The target is a DUF2917 domain-containing protein from Andreprevotia.

Target sequence: MLNDQQHLNIPEQLQALPCGRVVVLPANAQVNVHAGLLWITDDGDQDIVLAAGNSHRGQGRMLAEALEPALFDVDRPDATPVAG

Starting antibody Fv, numbered sequentially along each chain: VH: EVKLEESGGGLVQAGGSMKLSCVASGFTFSDYNMNWVRQSPEKGLEWVAEIDQKELSYATHYAESVKGRFSISRDDSRSTVYLQMNNLRAEDTGIYYCTRVNTYYVDVMDYWGQGTSVTVSS VL: DIVLTQSPASLAVSPGQRATISCRPSESYGDLDFGWVNWFQQKPGQPPKLLIYAASNLASGVPARFTGSGSGTDFSLNIHPMEEDDIAMYFCQQLYGNIWTFGGGTKLEIK

Co-folded model of the target and the binder:
């Protein structure tokens, strides 16, 4: 059975987030910032601000807020081939 | 299959109130932000309100034109989003759509309901 | 406040030819070309349907004859070859912060 969450034909892990927007990220993922400024919070009670070229692997639930418009990718800790 | 079905529209006098509902199916409702967007011939498509998903603590956001008059809410146990509209004005007339926000890659309104018509008479 | 200016307001195109629709946000997000637009198609009596997201990515099931491009304050939707099924209204959309903004729309007709 296909998963409707991915109906957009998403190009790889790249994500874009306008200033002031908050998104939920996959648990325990690594966030790699390409441009802009992201504020990451996780279940480890860490506040991390990431600029371009920086990375962070979160603990548990992760939230990201763009403090400046941001472009980043997300590497899941246990990526398996997507059935759809 | 993702489906969104709005209801509750109709004719209302200026200054009156009306509550719209949108029932969702085919996805994990609590994982998605939901929006109301309205459409009129004169103003085209106009965003009205957004309510965030459960993990974002159900925060709400409003277009300036409706702040203080409209209230968006949701009931995840019924997979339903609501729009309470108070102190209605003629310029609130239009078709009201509920939409789902996909956040996997970029934030985008990826599914829309059929709309429910609201007419505010003077 | 961001305004999305679409042009033209109306366009008639012969089948098989190219249709080009412009969307110009009033602001840019600097040299990083953020502020991406999404495109929606709306056929008569139907709700809008997502066509293109993040300027250039086709939504699932959208034919390859639709292409999107642009950055900053200059975005376009291109349809080639034009088919009768493409008669519709087209809207661009942008999200800035938590504010969603739509363009005024372009009516596309067969010539």
């Amino acid at each position: 059975m296909l998963n409707d969450q991915q109906h957009l034909n998403i190009p790889e892990q790249l994500q874009a987030l306008p200033c002031g927007r908050v998104v939920v990220l996959p648990a325990n993922a690594q966030v790699n910032v390409h441009a802009g400024l992201l504020w990451i919070t996780d279940d480890g009670d860490q506040d991390i601000v990431l600029a371009a070229g920086n990375s962070h692997r979160g603990q548990g639930r992760m939230l990201a807020e763009a403090l400046e418009p941001a472009l980043f990718d997300v590497d899941r800790p246990d990526a398996t081939p997507v059935a759809g | 299959e993702v489906k969104l079905e709005e209801s509750g529209g109709g004719l209302v006098q200026a200054g009156g109130s009306m509550k719209l509902s949108c029932v969702a199916s085919g996805f994990t409702f609590s994982d998605y932000n939901m929006n109301w967007v309205r459409q009129s011939p004169e103003k085209g498509l106009e965003w009205v309100a957004e309510i965030d998903q459960k993990e974002l603590s159900y925060a709400t956001h409003y277009a300036e034109s409706v702040k203080g008059r409209f209230s968006i809410s949701r009931d995840d146990s019924r997979s339903t989003v609501y729009l309470q509209m108070n102190n209605l004005r003629a310029e609130d007339t239009g078709i009201y759509y509920c939409t789902r926000v996909n956040t996997y890659y970029v934030d985008v309104m990826d599914y829309w309901g059929q709309g429910t018509s609201v007419t505010v008479s003077s | 406040d961001i305004v999305l200016t679409q042009s033209p307001a109306s366009l008639a195109v012969s089948p098989g030819q190219r249709a080009t629709i412009s969307c110009r946000p009033s602001e840019s997000y600097g040299d990083l070309d953020f502020g991406w637009v999404n495109w929606f198609q709306q056929k008569p009596g139907q709700p809008p349907k997502l066509l293109i997201y993040a300027a250039s990515n086709l939504a699932s099931g959208v034919p390859a004859r639709f292409t999107g491009s642009g950055s900053g304050t200059d975005f376009s939707l291109n349809i080639h070859p034009m088919e009768e099924d493409d008669i519709a209204m087209y809207f661009c959309q942008q999200l800035y912060g938590n504010i969603w903004t739509f363009g005024g729309g372009t009516k596309l007709e067969i010539k």

All structures and binding effects described here were computed, and none was measured.

The first trial made heavy-chain E50S, and the predicted verdict was strongly destabilizing for binding. Glu50, in CDR-H2, had formed a salt bridge with target Arg21. Serine is short and uncharged, and the variant could not be placed reliably on the target, suggesting that this charge pair helped anchor the complex.

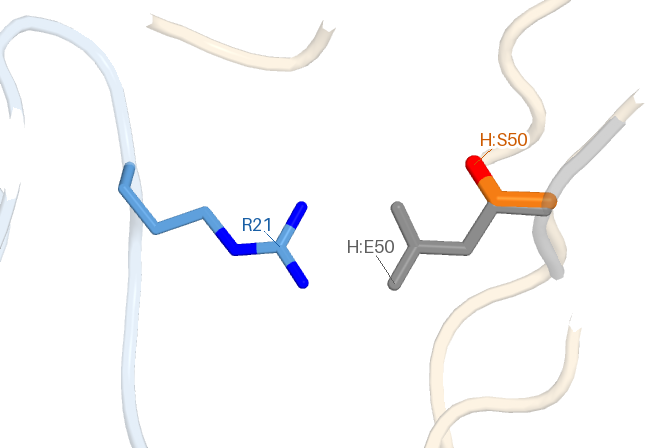
Heavy-chain E50S near target Arg21, overlaid on the earlier pose, with the old side chain gray, the new one orange and target residues blue. Dashes in these pictures mark polar contacts in a single prediction; only those that persist from model to model count as bonds in the text.

As for heavy-chain R100K with light-chain F34I, the binder was predicted to bind about as well as before. Heavy-chain Arg100 had only grazed target Asp4, and lysine made no lasting contact. Light-chain Phe34, in CDR-L1, had rested on target Pro69, Ala70 and Leu71. Isoleucine kept the proline and leucine in a shifted pose, so a smaller hydrophobic group seemed adequate. Neither mutation was kept.

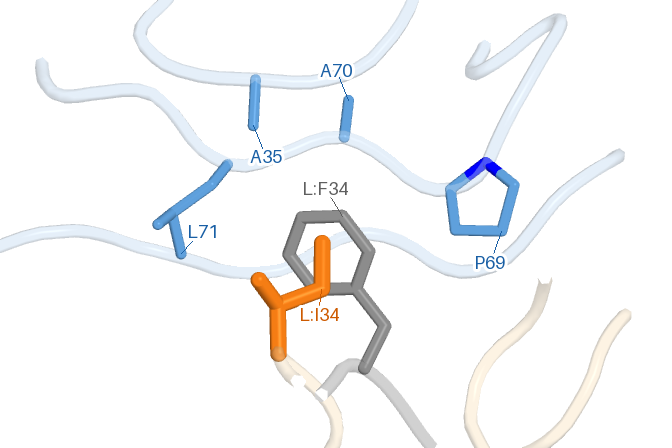
Light-chain F34I with target Ala35, Pro69, Ala70 and Leu71.

The variant combining heavy-chain Y105G with light-chain Y53M/N98G fell far below the baseline in predicted binding. Heavy-chain Tyr105, in CDR-H3, had packed against target Ile10 and Leu14 and formed a backbone hydrogen bond with Ala16. Light-chain Tyr53, in the framework, had touched target Leu8 and hydrogen-bonded to the Asn9 backbone, while light-chain Asn98 had hydrogen-bonded to target Arg21. No dependable pose remained. Losing two rings and an amide plausibly removed too much, though their shares could not be separated.

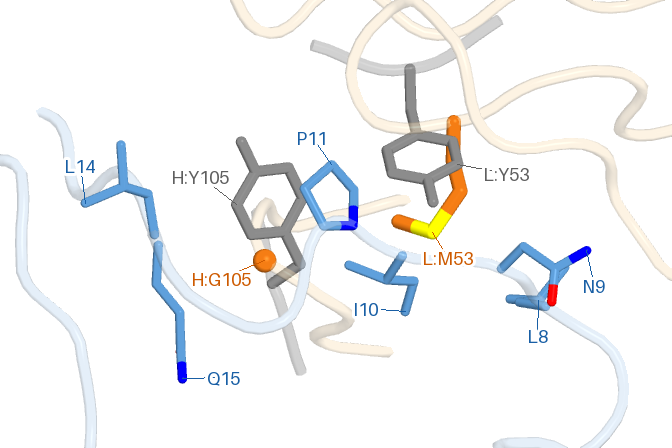
Heavy-chain Y105G and light-chain Y53M with target Leu8, Asn9, Ile10, Pro11, Leu14 and Gln15.

When introduced into this binder, light-chain L32S/N98R impaired predicted binding. Serine gave up the packing of Leu32 against target Ala35. At position 98, in CDR-L3, a hydrogen bond to target Arg21 was replaced by a nearby positive charge. Repulsion between the arginines was a likely cost, although the lost packing may have contributed.

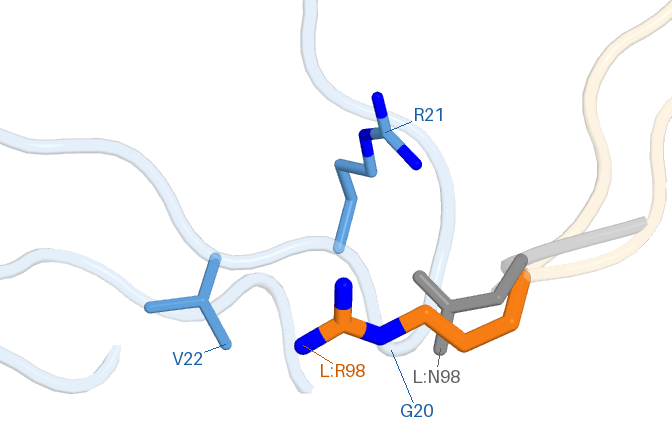
Light-chain N98R with target Gly20, Arg21 and Val22.

Predicted binding after heavy-chain Y32T with light-chain W36F was stronger, and this became the baseline. Heavy-chain Tyr32, in CDR-H1, lost its marginal contact with target Gln5 on becoming threonine. Light-chain Phe36 packed against target Ala16, as tryptophan had. The pose shifted, bringing heavy-chain Tyr104 onto target Pro26 and taking heavy-chain Tyr105 off Leu14. Smaller side chains may have let the binder settle better, but neither mutation could be credited alone.

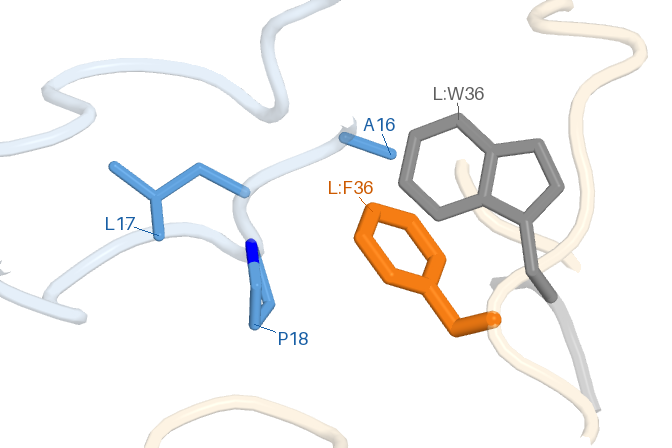
Light-chain W36F with target Ala16, Leu17 and Pro18, the old binder overlaid on the new pose.

The next trial made heavy-chain N33W/V101T, and the prediction was destabilizing for binding. Asn33 had brushed target Arg21, whereas tryptophan packed against Arg21 and Val23. Position 101 had no stable contact either way. The shifted pose gained packing elsewhere, but target Arg21 lost its salt bridge with heavy-chain Asp107 and its contact with light-chain Leu95. The bulky ring may have disturbed better interactions than it supplied.

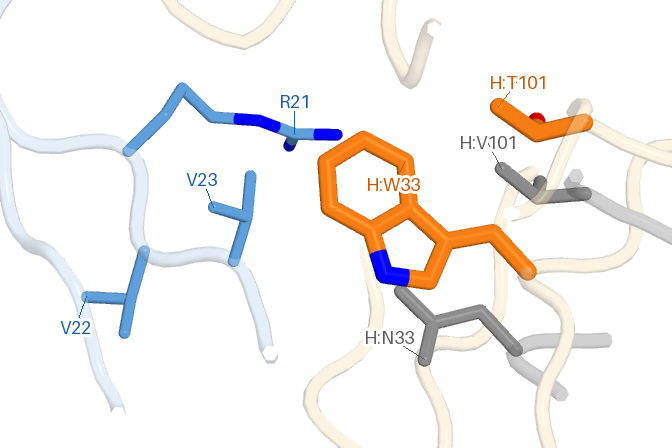
Heavy-chain N33W/V101T with target Arg21, Val22 and Val23.

With heavy-chain Y104F, the binder ended up with about the same predicted binding, and the baseline stood. Both rings packed against target Pro26, suggesting that the tyrosine hydroxyl added little at this CDR-H3 position.

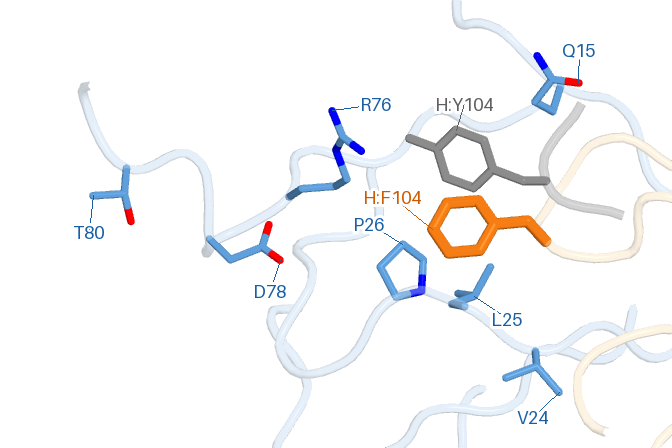
Heavy-chain Y104F with nearby target residues, including Gln15, Val24, Leu25 and Pro26.

The light-chain L32I variant paralleled the baseline in predicted binding and was not kept. Leu32 by now lay against target Pro69. Isoleucine, equally large and hydrophobic, preserved that contact despite a shift in pose.

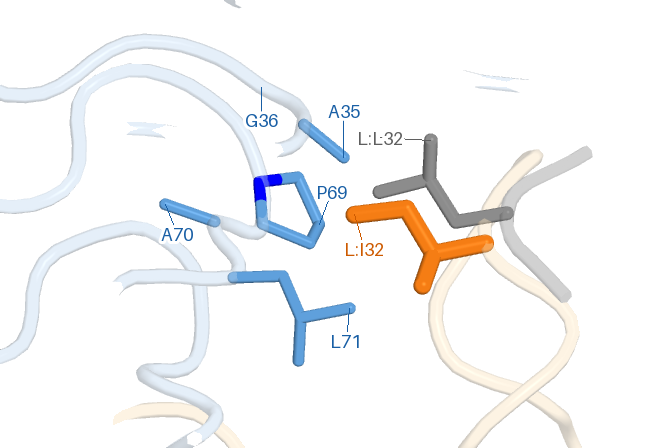
Light-chain L32I with target Ala35, Gly36, Pro69, Ala70 and Leu71.

Introducing light-chain Y29N improved predicted binding and gave a new baseline. Tyr29, in CDR-L1, had packed against target Pro18 and Pro69, while asparagine made no persistent contact and the binder adopted a different pose. Lost packing could not itself explain the gain. Perhaps the large ring had prevented a better overall fit.

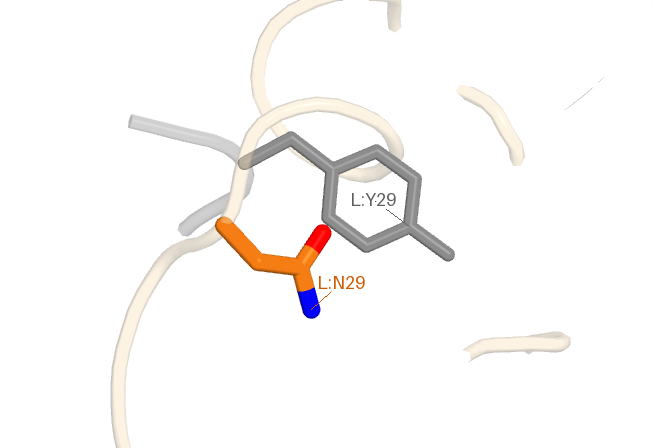
Light-chain Y29N, with the old binder overlaid on the new pose and no target residue close enough to be drawn.

Binding after heavy-chain D107G with light-chain D31E/L95I was predicted to be much weaker. Heavy-chain Asp107 had packed against target Pro18 and Arg21 and formed a salt bridge with the arginine, all of which glycine lost. Light-chain Asp31 had touched target Pro18 and Cys19 and hydrogen-bonded to the Cys19 backbone, but the longer glutamate held neither residue. Light-chain Ile95 retained leucine's contact with target Arg21.

As the pose shifted, heavy-chain Thr103 and Tyr105 also lost their backbone hydrogen bonds to target Gln15 and Ala16. The two aspartate replacements were the likeliest causes, though neither was tested alone.

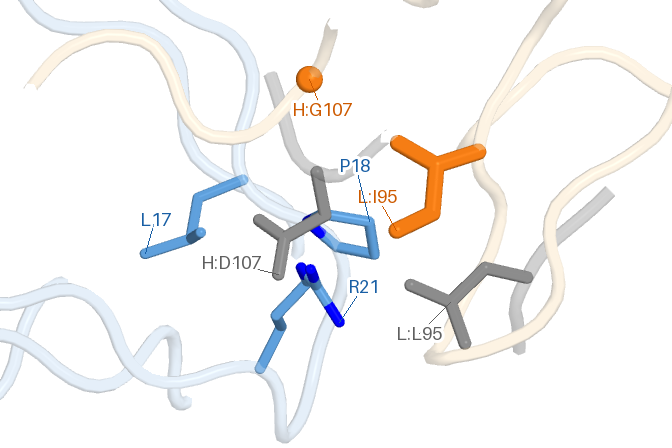
Heavy-chain D107G and light-chain L95I with target Leu17, Pro18 and Arg21.

Light-chain L32I was then tried on the baseline carrying light-chain Y29N, and the predicted verdict was destabilizing. Here Leu32 had no consistent contact, and isoleucine only skimmed target Pro69. The shifted pose gained CDR-L3 contacts with target Pro18 and Cys19, but heavy-chain Thr103 left Val23, and heavy-chain Val106 left Ala16 and Pro18. A mutation that had been neutral thus became costly in another background, perhaps by loosening CDR-H3 packing.

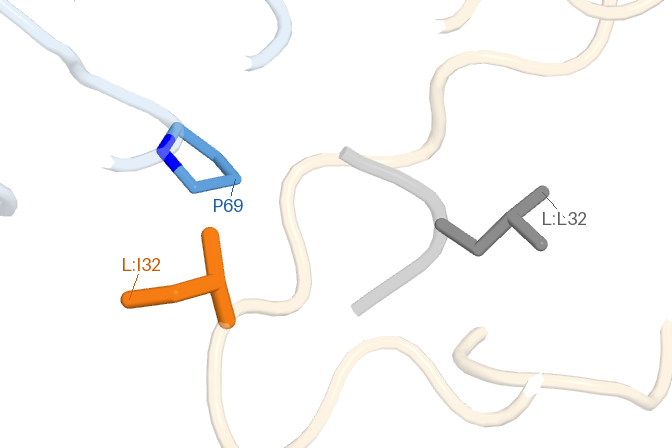
Light-chain L32I with target Pro69, the old binder overlaid on the new pose.

As for light-chain F36L/L95V/N98H, the binder was predicted to bind better, and all three mutations entered the baseline. Phe36 had touched target Leu8, Ala16, Leu17 and Pro18, whereas leucine kept only Pro18. Val95 added target Pro18 to the Arg21 contact that leucine had made. His98 gave up asparagine's hydrogen bond and lay lightly against target Gly20 and Arg21, though unlike arginine it would be mostly uncharged.

In the shifted pose, the light-chain Gly97 backbone gained hydrogen bonds to target Cys19 and Arg21, and heavy-chain Gln53 reached target Val24. Trimming two hydrophobic side chains may have let CDR-L3 sit closer, but the gain belonged to the whole set.

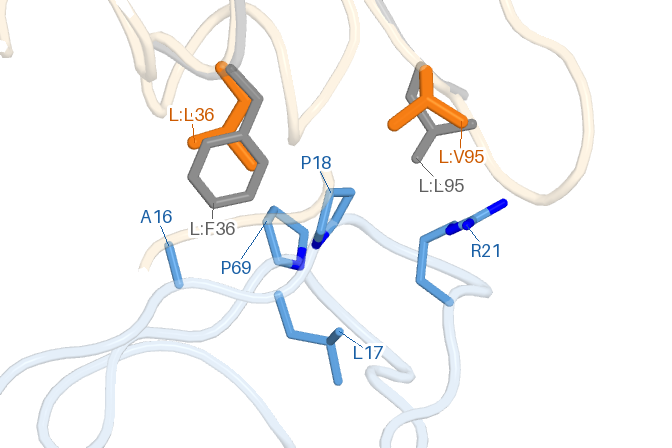
Light-chain F36L/L95V with target Ala16, Leu17, Pro18, Arg21 and Pro69, the old binder overlaid on the new pose.

The heavy-chain E50Y variant greatly underperformed the baseline in predicted binding. Tyrosine offered target Arg21 a hydrogen bond in place of the salt bridge. The pose moved, heavy-chain Asp107 and light-chain Val95 stopped packing against that arginine, and light-chain Gly97 lost its bond to target Cys19. Since both a small and a large neutral replacement fared badly, position 50 probably needed its negative charge.

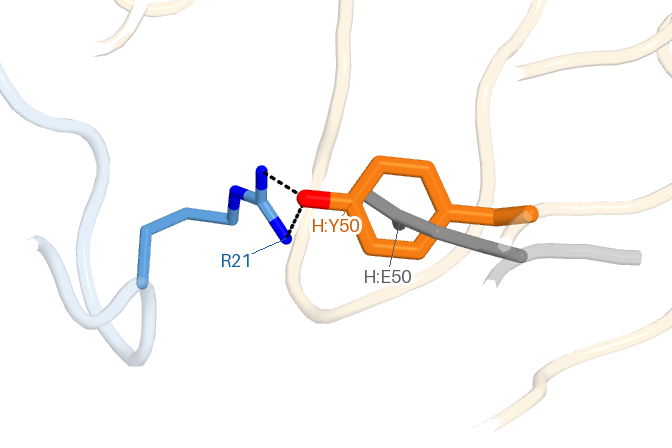
Heavy-chain E50Y with target Arg21.

When introduced together, heavy-chain F27W and light-chain A59V/S60N had no appreciable effect on predicted binding and were not kept. Heavy-chain position 27 and light-chain position 59 had no regular target contact before or after. Light-chain Ser60, in CDR-L2, gave up only a glancing contact with target Leu8, so little seemed to be at stake.

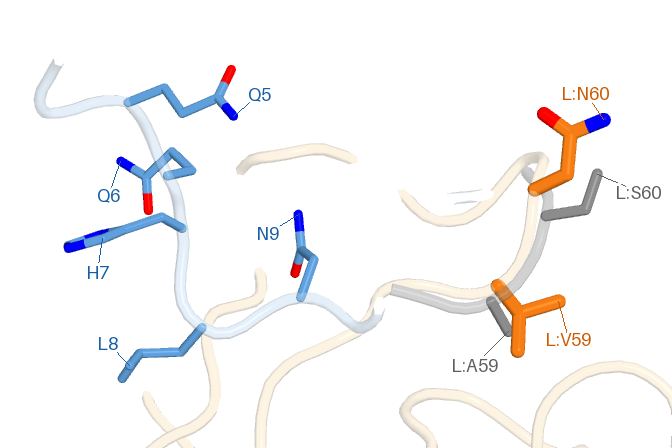
Light-chain A59V/S60N with target Gln5, Gln6, His7, Leu8 and Asn9.

Modelled binding after heavy-chain G26P/E55Q with light-chain G97A was weaker, so the baseline stayed. Heavy-chain position 26 remained without stable contacts, and light-chain Ala97 kept both of glycine's backbone hydrogen bonds. Heavy-chain Gln55 still packed against target Val24 but lost glutamate's salt bridge with Arg61. That was the most evident cost, although the pose shifted and replacing two glycines could also have strained the backbone.

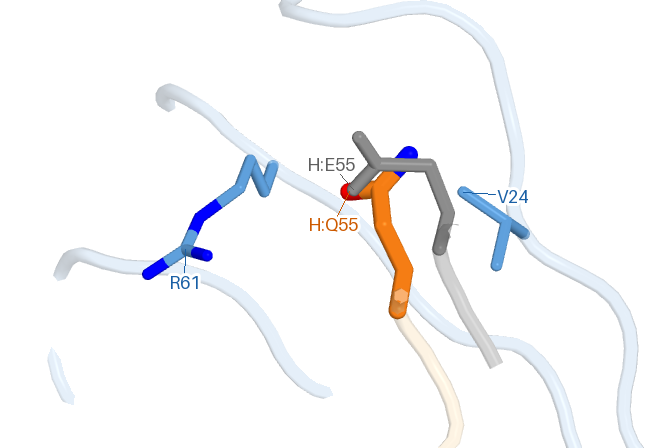
Heavy-chain E55Q with target Val24 and Arg61.

The best design overall carried heavy-chain Y32T and light-chain Y29N/W36L/L95V/N98H. Its predicted binding was far better than that of the starting antibody, and its interface was modelled with confidence.

Final sequence: VH: EVKLEESGGGLVQAGGSMKLSCVASGFTFSDTNMNWVRQSPEKGLEWVAEIDQKELSYATHYAESVKGRFSISRDDSRSTVYLQMNNLRAEDTGIYYCTRVNTYYVDVMDYWGQGTSVTVSS VL: DIVLTQSPASLAVSPGQRATISCRPSESNGDLDFGLVNWFQQKPGQPPKLLIYAASNLASGVPARFTGSGSGTDFSLNIHPMEEDDIAMYFCQQVYGHIWTFGGGTKLEIK

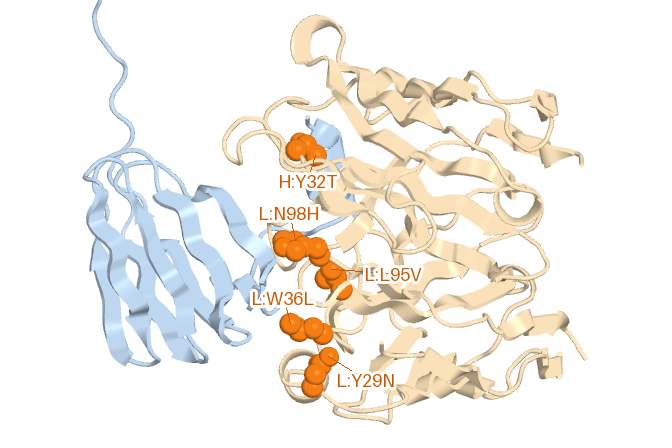
The final complex, with the target pale blue, the binder pale orange and side chains that differ from the start shown as orange spheres.

The predictions favored a binder that surrounded target Arg21 with acidic side chains, at heavy-chain Glu50 and Asp107, and met target Arg61 with heavy-chain Glu55. The evidence was clearest for Glu50, the only one changed alone. Backbone hydrogen bonds also held the favored pose, linking heavy-chain Thr103 and Tyr105 to target Gln15 and Ala16, and light-chain Gly97 to target Cys19 and Arg21. The short light-chain Asp31 supplied another bond to the Cys19 backbone.

Around these polar contacts, the models favored fitted hydrophobic packing. Heavy-chain Tyr105 covered target Leu8 to Ile10, with light-chain Tyr53 also on Leu8. Heavy-chain Leu56 lay against target Val22, Val24 and Leu63, and light-chain Phe34 against target Ala35 and Pro69 to Leu71. Near target Pro18, the best design used modest side chains: leucine and valine at light-chain 36 and 95, and asparagine in place of the ring at 29.

The predictions argued against neutralizing the acidic anchors and, more tentatively, against placing positive charge or a bulky ring beside target Arg21, or stripping the tyrosines from heavy-chain 105 and light-chain 53. Even a conservative swap needed checking again once the pose had changed.